A tyrosine stands out on one strand of the target, a Pyridoxamine 5'-phosphate oxidase putative domain-containing protein from Mycobacteriales. Around it lies a largely nonpolar sheet, bordered by loops rich in proline and alanine. A 93-residue minibinder meets this site with two helices and the loop between them.

Target sequence: MSVVVAAEDLARTLAGYDIAYLITVGGDARPHAVQVRPRLEADRIVLASAGSRTRRNAAERGTVTLLWPPAAAAGYTLLVDGTATVTDGGIEIAITHAVLHRAADQPVIPTGDDCGSDCRPVSSATGRDR

Starting binder sequence: HRLYSRREFFQYATAFMVAASLQDFRERGGGTLAEMRDQILPFLHRAAERAEELGLERFTERQMRRIFRDVARELGLSGDLDRILDLVFNHDS

Predicted starting complex, target first:
Amino acid sequence: MSVVVAAEDLARTLAGYDIAYLITVGGDARPHAVQVRPRLEADRIVLASAGSRTRRNAAERGTVTLLWPPAAAAGYTLLVDGTATVTDGGIEIAITHAVLHRAADQPVIPTGDDCGSDCRPVSSATGRDR
Amino acid sequence: HRLYSRREFFQYATAFMVAASLQDFRERGGGTLAEMRDQILPFLHRAAERAEELGLERFTERQMRRIFRDVARELGLSGDLDRILDLVFNHDS
């Protein structure tokens, strides 16, 4: 179950998350994943440092994904897709798509903000079934 | 003896599944970002369901290992899951 996160809502959405995984796939088609603490700066995500394998992958194929685990039991996984540019020691990611994916079996509630007491709303994202 | 919160449960579940996915792709000789996401997201969904079905708010390492192993096998992942669990929980095998 996925709910699109609008660019103007991303900063507020990210406030509930901490550690993410940056997933990259280079020219050899082998995925690599590293634990990161990304920072949102304006409309880009910044990693001040990144390992050589991560930078090589991102340079060879710029499409990358960040995945934040759910912050609570009924929470949402945050996924951000983007296009990476390798910097001096790090990576900057231009965000192309952001979604929340529910870890539990609750569908997205069509009425937007109307959630029960154990919902975890994110902007227009909805929580649990009634 | 140690008890883990639900937040820690998801952190360890994600670490386990990332490692399991990387092992799977290395054995297959590669994969895509979409394929890796398609392994991780169903795992997290099923692990959360198992925790809710058991009514657990706090977890022992033994409970978490059992949930992660059972869900991984249910989803068709194989290989050396116990080794990956040992790495995630910092135990020597």
């Amino acid at each position: 179950m996925s709910v699109v996160v609008a660019a103007e809502d991303l900063a507020r959405t990210l406030a509930g998350y901490d550690i993410a995984y940056l997933i990259t796939v280079g020219g050899d088609a082998r995925p690599h994943a590293v634990q990161v603490r990304p920072r949102l700066e304006a409309d880009r995500i910044v990693l001040a440092s990144a390992g050589s394998r991560t930078r090589r992958n991102a340079a060879e194929r710029g499409t990358v994904t960040l995945l934040w685990p759910p912050a609570a039991a009924a929470g949402y996984t945050l996924l951000v897709d983007g296009t990476a540019t390798v910097t001096d020691g790090g990576i900057e990611i231009a965000i192309t798509h952001a979604v929340l994916h529910r870890a539990a079996d609750q569908p997205v509630i069509p009425t937007g903000d109307d959630c029960g007491s154990d919902c975890r709303p994110v902007s227009s994202a909805t929580g649990r079934d009634r | 003896h140690r008890l883990y919160s639900r937040r820690e449960f998801f952190q360890y579940a994600t670490a386990f599944m990332v490692a399991a996915s990387l092992q799977d792709f290395r054995e297959r000789g590669g994969g895509t970002l979409a394929e890796m996401r398609d392994q991780i997201l169903p795992f997290l969904h099923r692990a959360a369901e198992r925790a809710e079905e058991l009514g657990l708010e706090r977890f022992t390492e033994r409970q978490m290992r059992r949930i992660f192993r059972d869900v991984a096998r249910e989803l068709g992942l194989s290989g050396d899951l116990d080794r990956i669990l040992d790495l995630v929980f910092n135990h020597d095998s």

The tyrosine is target Y21, and the binder's first helix covers it with T14 and V18. The second helix lies across target I23, L67 and L79. All structures and outcomes here are computed predictions, untested by experiment. Each variant is made from the best design so far and compared with it, and substitutions are carried forward only where stated.

## Position 25

The F25->N variant is predicted to bind the target worse. In the starting design, F25 of the first helix rests against target P31. Asparagine is smaller and polar, and probably covers the proline ring poorly, although the variant cannot be placed reliably enough to tell.

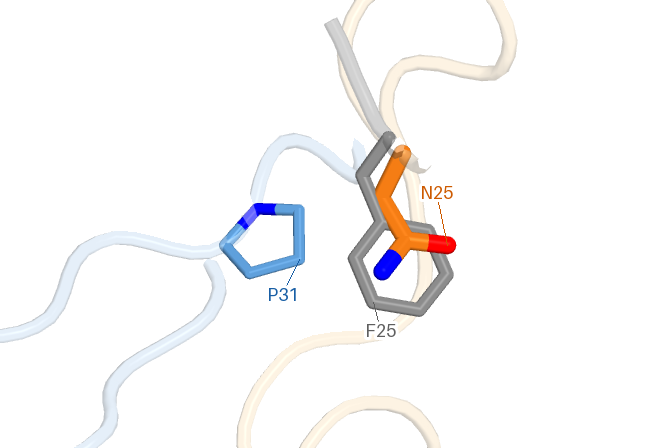
F25->N beside target P31, with the variant laid onto the earlier pose, the old side chain in gray, the new in orange and the target in blue. Each close-up shows one of several predicted models, with close polar atoms joined by dashes; a bond that most other predictions lack is treated as absent in the text.

## Position 7

On this prediction, R7->F would make binding weaker. R7, early in the first helix, lies against target A71. The variant's placement is uncertain, but a rigid ring may fit this loop less easily than a flexible arginine.

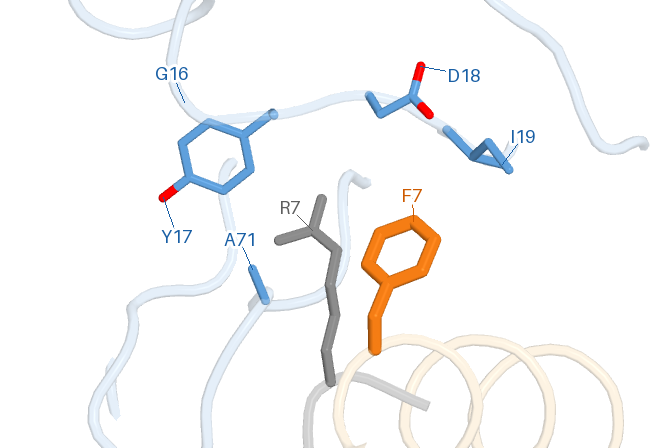
R7->F with target A71 and the stretch from G16 to I19.

## Positions 10, 22 and 41

Together, F10->L, L22->K and L41->D are expected to weaken binding. Originally, F10 meets the target loop around P70, L22 covers target P31 to A33, and L41 sits on target T77, L79 and H101. No dependable pose emerges for the variant. Shrinking one hydrophobic side chain and charging the others could each contribute.

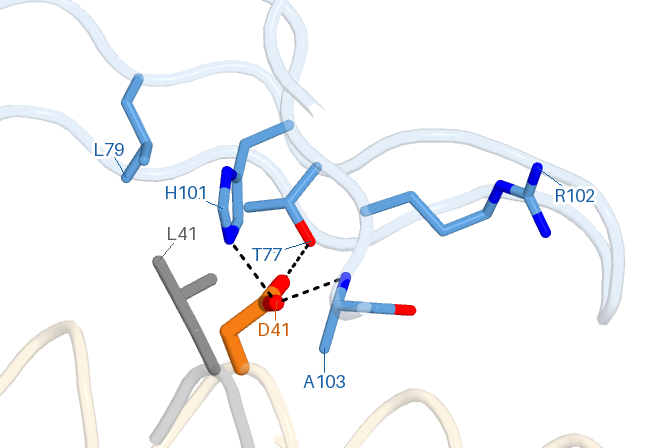
L41->D near target T77, L79 and H101.

## Positions 15, 30 and 41

The computed effect of A15->W, G30->Y and L41->F on binding is a reduction. Binder A15 only grazes target Y21, and binder G30 skims target A29 to P31, while L41 is already seated on the sheet. The larger rings may crowd the interface, but without a reliable pose none can be singled out.

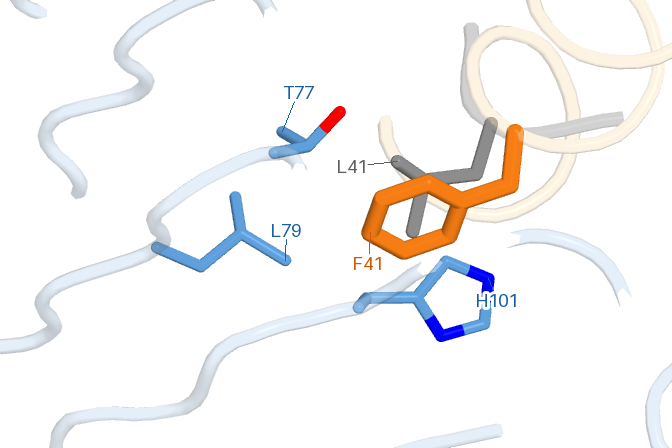
L41->F with target T77, L79 and H101.

## Position 6

For R6->Q, the predicted binding outlook is strongly positive. Near the start of the first helix, arginine hardly reaches target A73, whereas glutamine rests on target A72 and hydrogen bonds to the backbone of A73. Binder R7 also gains a backbone hydrogen bond with target A71, and binder A48 and E52 meet A73.

An alanine-rich loop offers polar partners only through its backbone, and the shorter amide side chain seems well placed to use them. Q6 is carried forward.

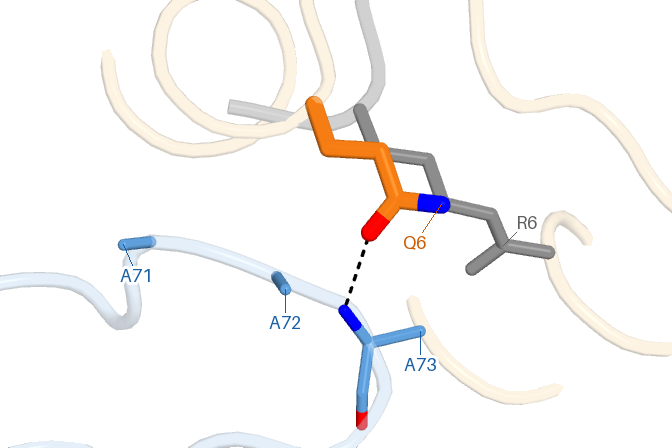
R6->Q beside target A71, A72 and A73.

## Position 10

The modelled outcome of F10->I is a large loss of binding. Phenylalanine spans target P70, A72 and A73, but isoleucine misses A72. The hydrogen bonds from binder Q6 and R7 to this loop also disappear, suggesting that the broad ring helps position its neighbors.

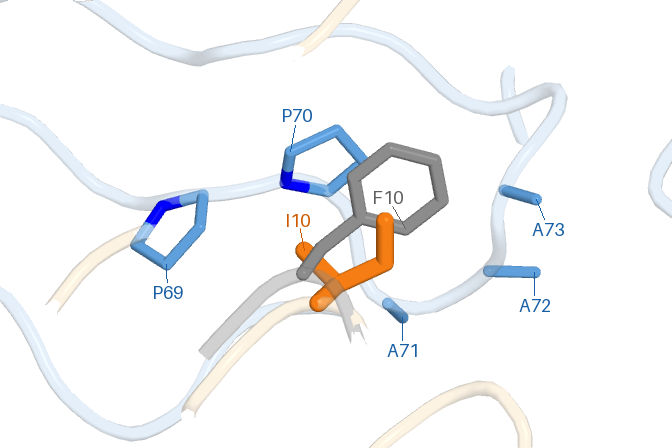
F10->I against the target loop from P69 to A73.

## Positions 22, 30 and 32

The variant with L22->K, G30->W and T32->M is predicted to bind much worse. Lysine gives up leucine's contact with target P31, keeps H32 and hydrogen bonds to the backbone of target A33. Both substitutions in the binder's loop remain at the fringe, while binder E52 loses a hydrogen bond to target Q106. Partly burying a charge may cost more than the new bond returns, though lysine's effect is not isolated.

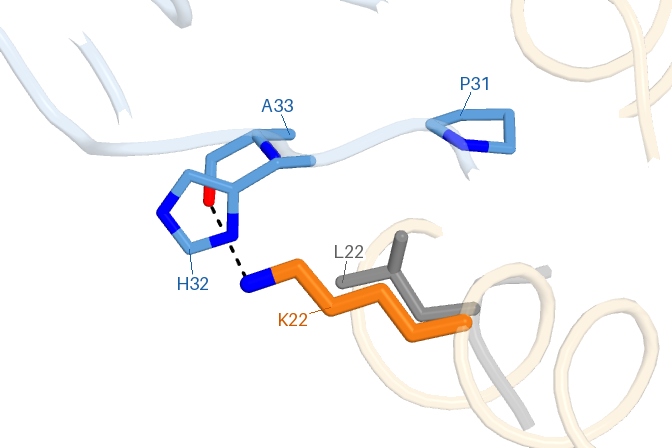
L22->K with target P31, H32 and A33.

## Position 10 again

On this prediction, F10->Y would make binding far weaker. The ring still meets target P70, A72 and A73, yet binder Q6 loses its hold on that loop and binder A48 leaves A73. Tyrosine adds only a hydroxyl, so the site appears intolerant of extra length or polarity.

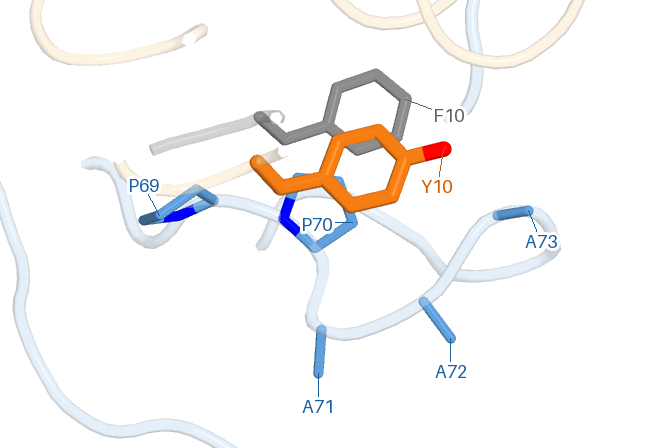
F10->Y against target P70, A72 and A73.

## Position 45

H45->R is expected to leave binding much as it is. In the second helix, histidine hydrogen bonds to target D105 and the backbone of A103. Arginine still touches A103 and forms a salt bridge with D105, so one polar arrangement plausibly compensates for the other. H45 stays.

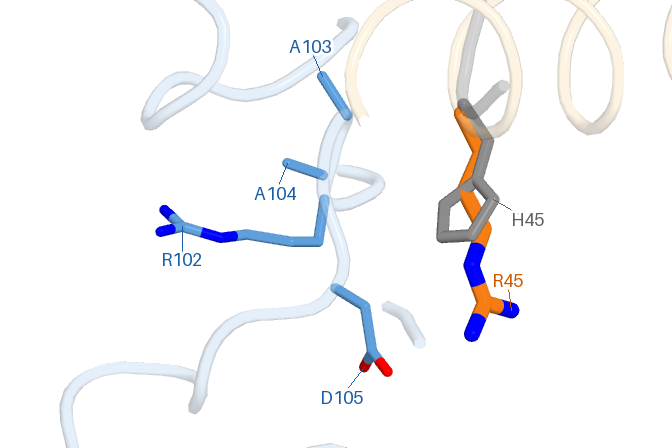
H45->R near target A103 and D105.

## Positions 44, 45 and 52

Judged against the best design so far, the computed effect of L44->V, H45->S and E52->D is neutral. Valine settles against target P70, which leucine only brushes. Serine touches target A103 without histidine's hydrogen bonds, and aspartate loses glutamate's contacts with target A73 and Q106. These polar bonds may be worth little, or the valine may offset their loss.

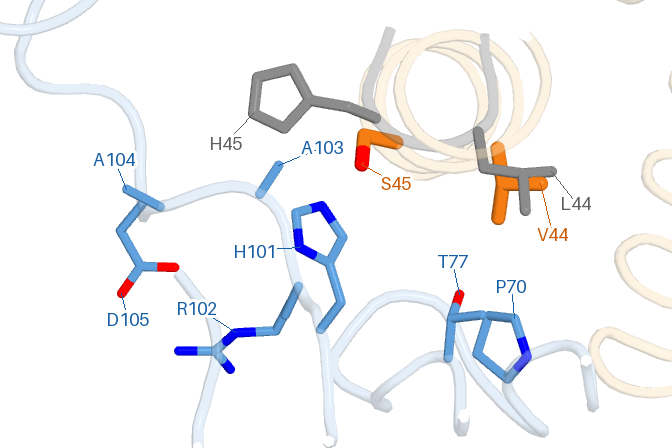
H45->S and L44->V with target P70, T77, A103 and D105.

## Position 44

The modelled binding outlook for L44->T is negative. Both side chains make only glancing contact with target P70 and T77, so the direct contacts explain little. Binder Q6 and R7 lose packing against target A72 and A71, hinting that a polar residue here disturbs how the helices sit together.

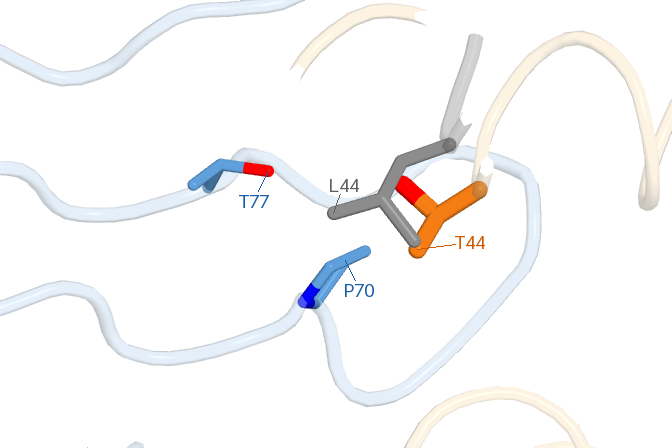
L44->T near target P70 and T77.

## Position 25 again

The predicted outcome of F25->I is no real change in binding. Isoleucine lies against target P31 just as phenylalanine does. Taken with the asparagine variant, this suggests that the position needs hydrophobic bulk, which need not be aromatic.

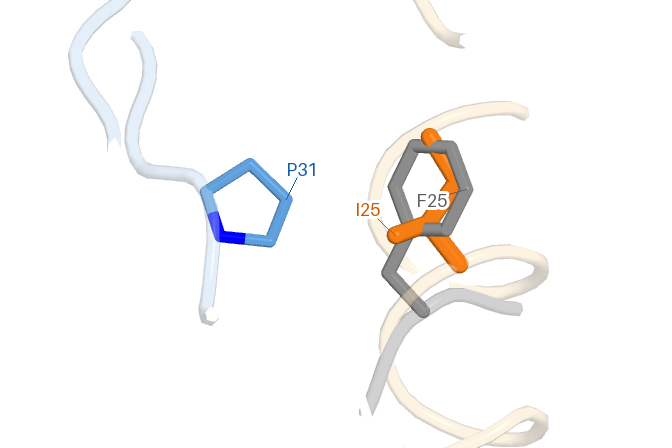
F25->I beside target P31.

## Position 41

The L41->H variant is predicted to bind the target far worse. Leucine reaches from the second helix to target T77, L79 and H101, while histidine retains only H101. A flat, polar ring seems a poor replacement for a branched hydrocarbon here. The aspartate and phenylalanine variants are consistent with this, though both carry other substitutions.

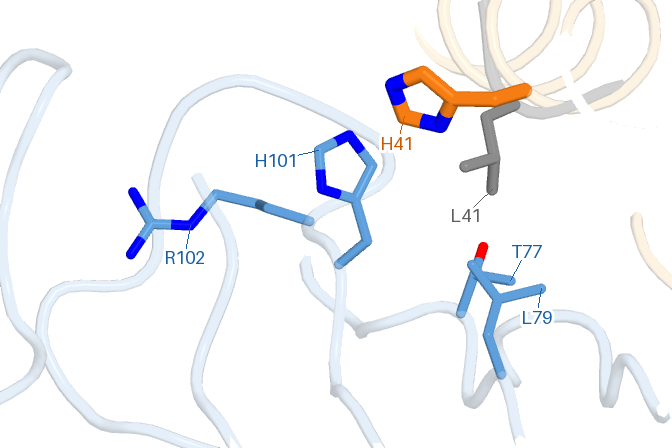
L41->H with target T77, L79 and H101.

## Positions 22, 31 and 52

On this prediction, L22->F, G31->A and E52->V would make binding no different. Phenylalanine keeps target P31 and H32 and adds target A33. The new alanine preserves the backbone hydrogen bond to target A29 and also meets P31, while valine loses the bond to target Q106. Small gains and losses may cancel, and none of the three is kept.

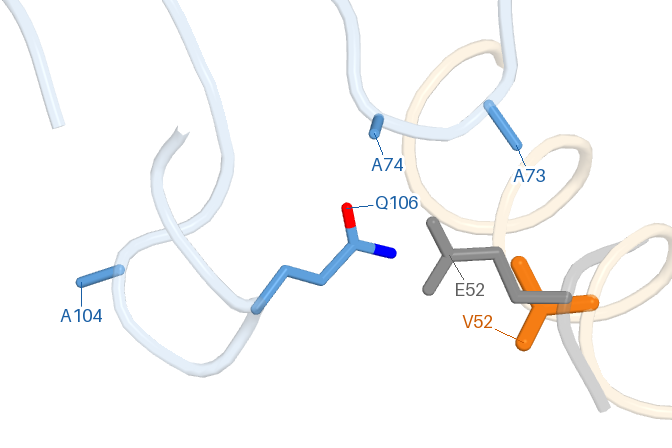
E52->V near target A73 and Q106.

## Position 14

T14->I is expected to weaken binding greatly. Isoleucine keeps threonine's contacts with target Y21 and P69 and even adds L67, while distant binder E52 loses its bond to target Q106. These contacts do not explain so large a loss. Possibly the space beside the tyrosine suits a smaller side chain or a hydroxyl.

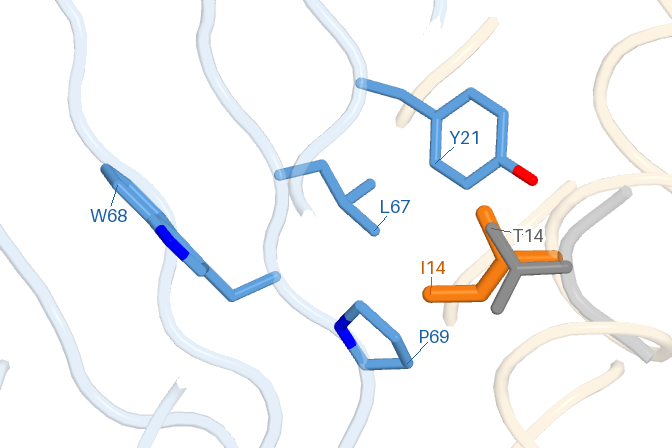
T14->I among target Y21, L67 and P69.

## Position 33

The computed effect of L33->A on binding is an improvement. At the start of the second helix, leucine touches target I23, T24, V25, T63 and V64. Alanine keeps only I23 and V64, but binder R37 gains contact with target T65. Removing bulk may let the helix settle more comfortably on the sheet, and alanine also favors helical structure. The substitution is carried forward with Q6.

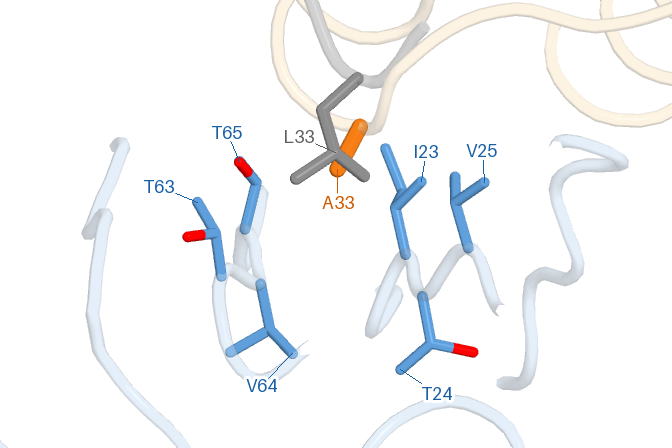
L33->A over target I23 to V25 and T63 to T65.

## Position 6 again

For Q6->L, the predicted binding outlook is strongly negative. Leucine lies against target A72 and A73, but its side chain cannot hydrogen bond to their backbone. The bond between binder R7 and target A71 also goes. Nonpolar contact alone appears insufficient to secure this loop.

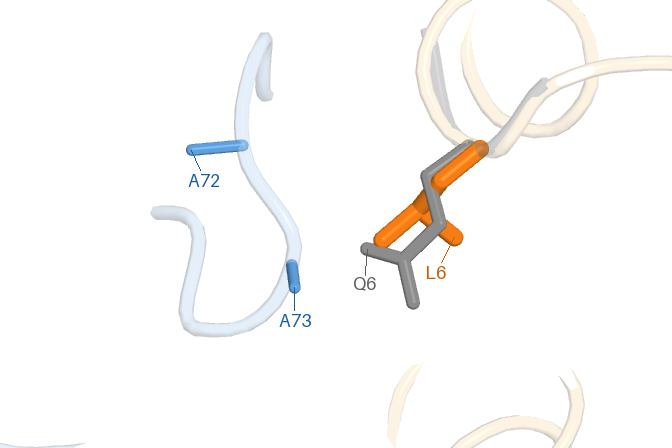
Q6->L beside target A72 and A73, with the old binder laid onto the new pose.

## Positions 34, 51 and 52

The modelled outcome of A34->S, A51->V and E52->S is a gain in binding. All three lie in the second helix. Position 34 stays marginal to target T65, valine reaches target A73 where alanine has no steady contact, and S52 trades glutamate's packing on target A73 and A104 for a hydrogen bond to Q106. Binder H45 meanwhile loses its hydrogen bonds to the target.

Better coverage of A73 and less negative charge near target D105 could both help, but their shares cannot be separated. All three substitutions are carried forward.

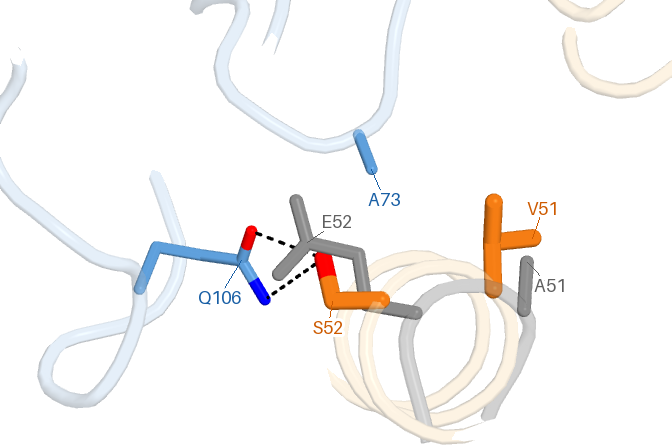
E52->S and A51->V with target A73 and Q106, the old binder laid onto the new pose.

## Glutamate at position 6

The Q6->E variant is predicted to bind the target about as well. Glutamate preserves the contact with target A72 and the hydrogen bond to the A73 backbone, and adds a salt bridge to target R120. The cost of drawing charged groups out of water may offset that attraction. Q6 stays.

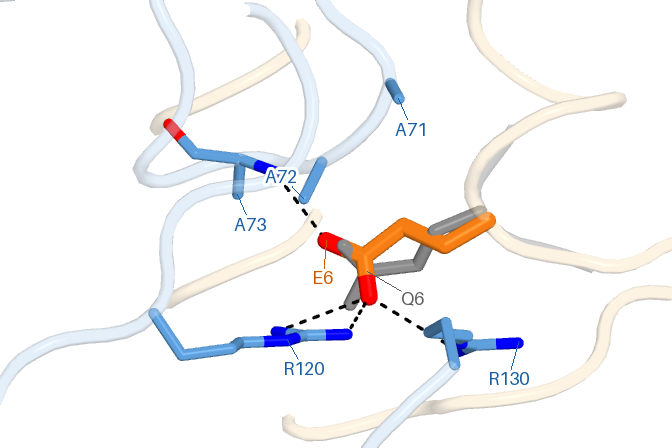
Q6->E with target A72, A73 and R120.

## What the target asks of a binder

The best design overall carries R6->Q, L33->A, A34->S, A51->V and E52->S. It is predicted to bind far better than the start, with a confidently modelled interface.

Final binder sequence: HRLYSQREFFQYATAFMVAASLQDFRERGGGTASEMRDQILPFLHRAAERVSELGLERFTERQMRRIFRDVARELGLSGDLDRILDLVFNHDS

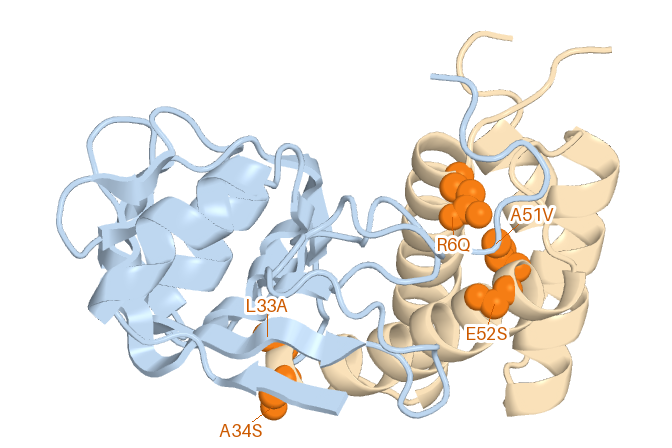
The final complex, with the target in pale blue, the binder in pale orange and side chains that differ from the start as orange spheres.

The predictions favor a close fit to the target loop from P70 to A73. Binder position 6 does best with glutamine or glutamate, which bond to the loop's backbone, and much less well with arginine or leucine. Position 10 favors phenylalanine over both isoleucine and tyrosine, and position 7 favors arginine over phenylalanine.

Across the sheet, size appears to matter as much as hydrophobicity. The predictions prefer threonine to isoleucine at binder position 14, beside target Y21, and alanine to leucine at position 33, over target I23. They favor leucine at 41, against target T77, L79 and H101, and hydrophobic side chains at 22 and 25, around target P31. Variants that put polar or charged residues at these last three positions all fare worse, although some include other substitutions. Binder V18, M36, R37 and I40 also line the interface, with R37 forming a salt bridge to target D81, but their preferences remain untested.

Positions 45 and 52 are more forgiving, and V51 with S52 is favored as part of a group that includes S34. The choices to avoid are those that give up the backbone bond at position 6, alter the ring at 10 or make the hydrophobic contacts polar. An added contact or salt bridge does not by itself improve predicted binding.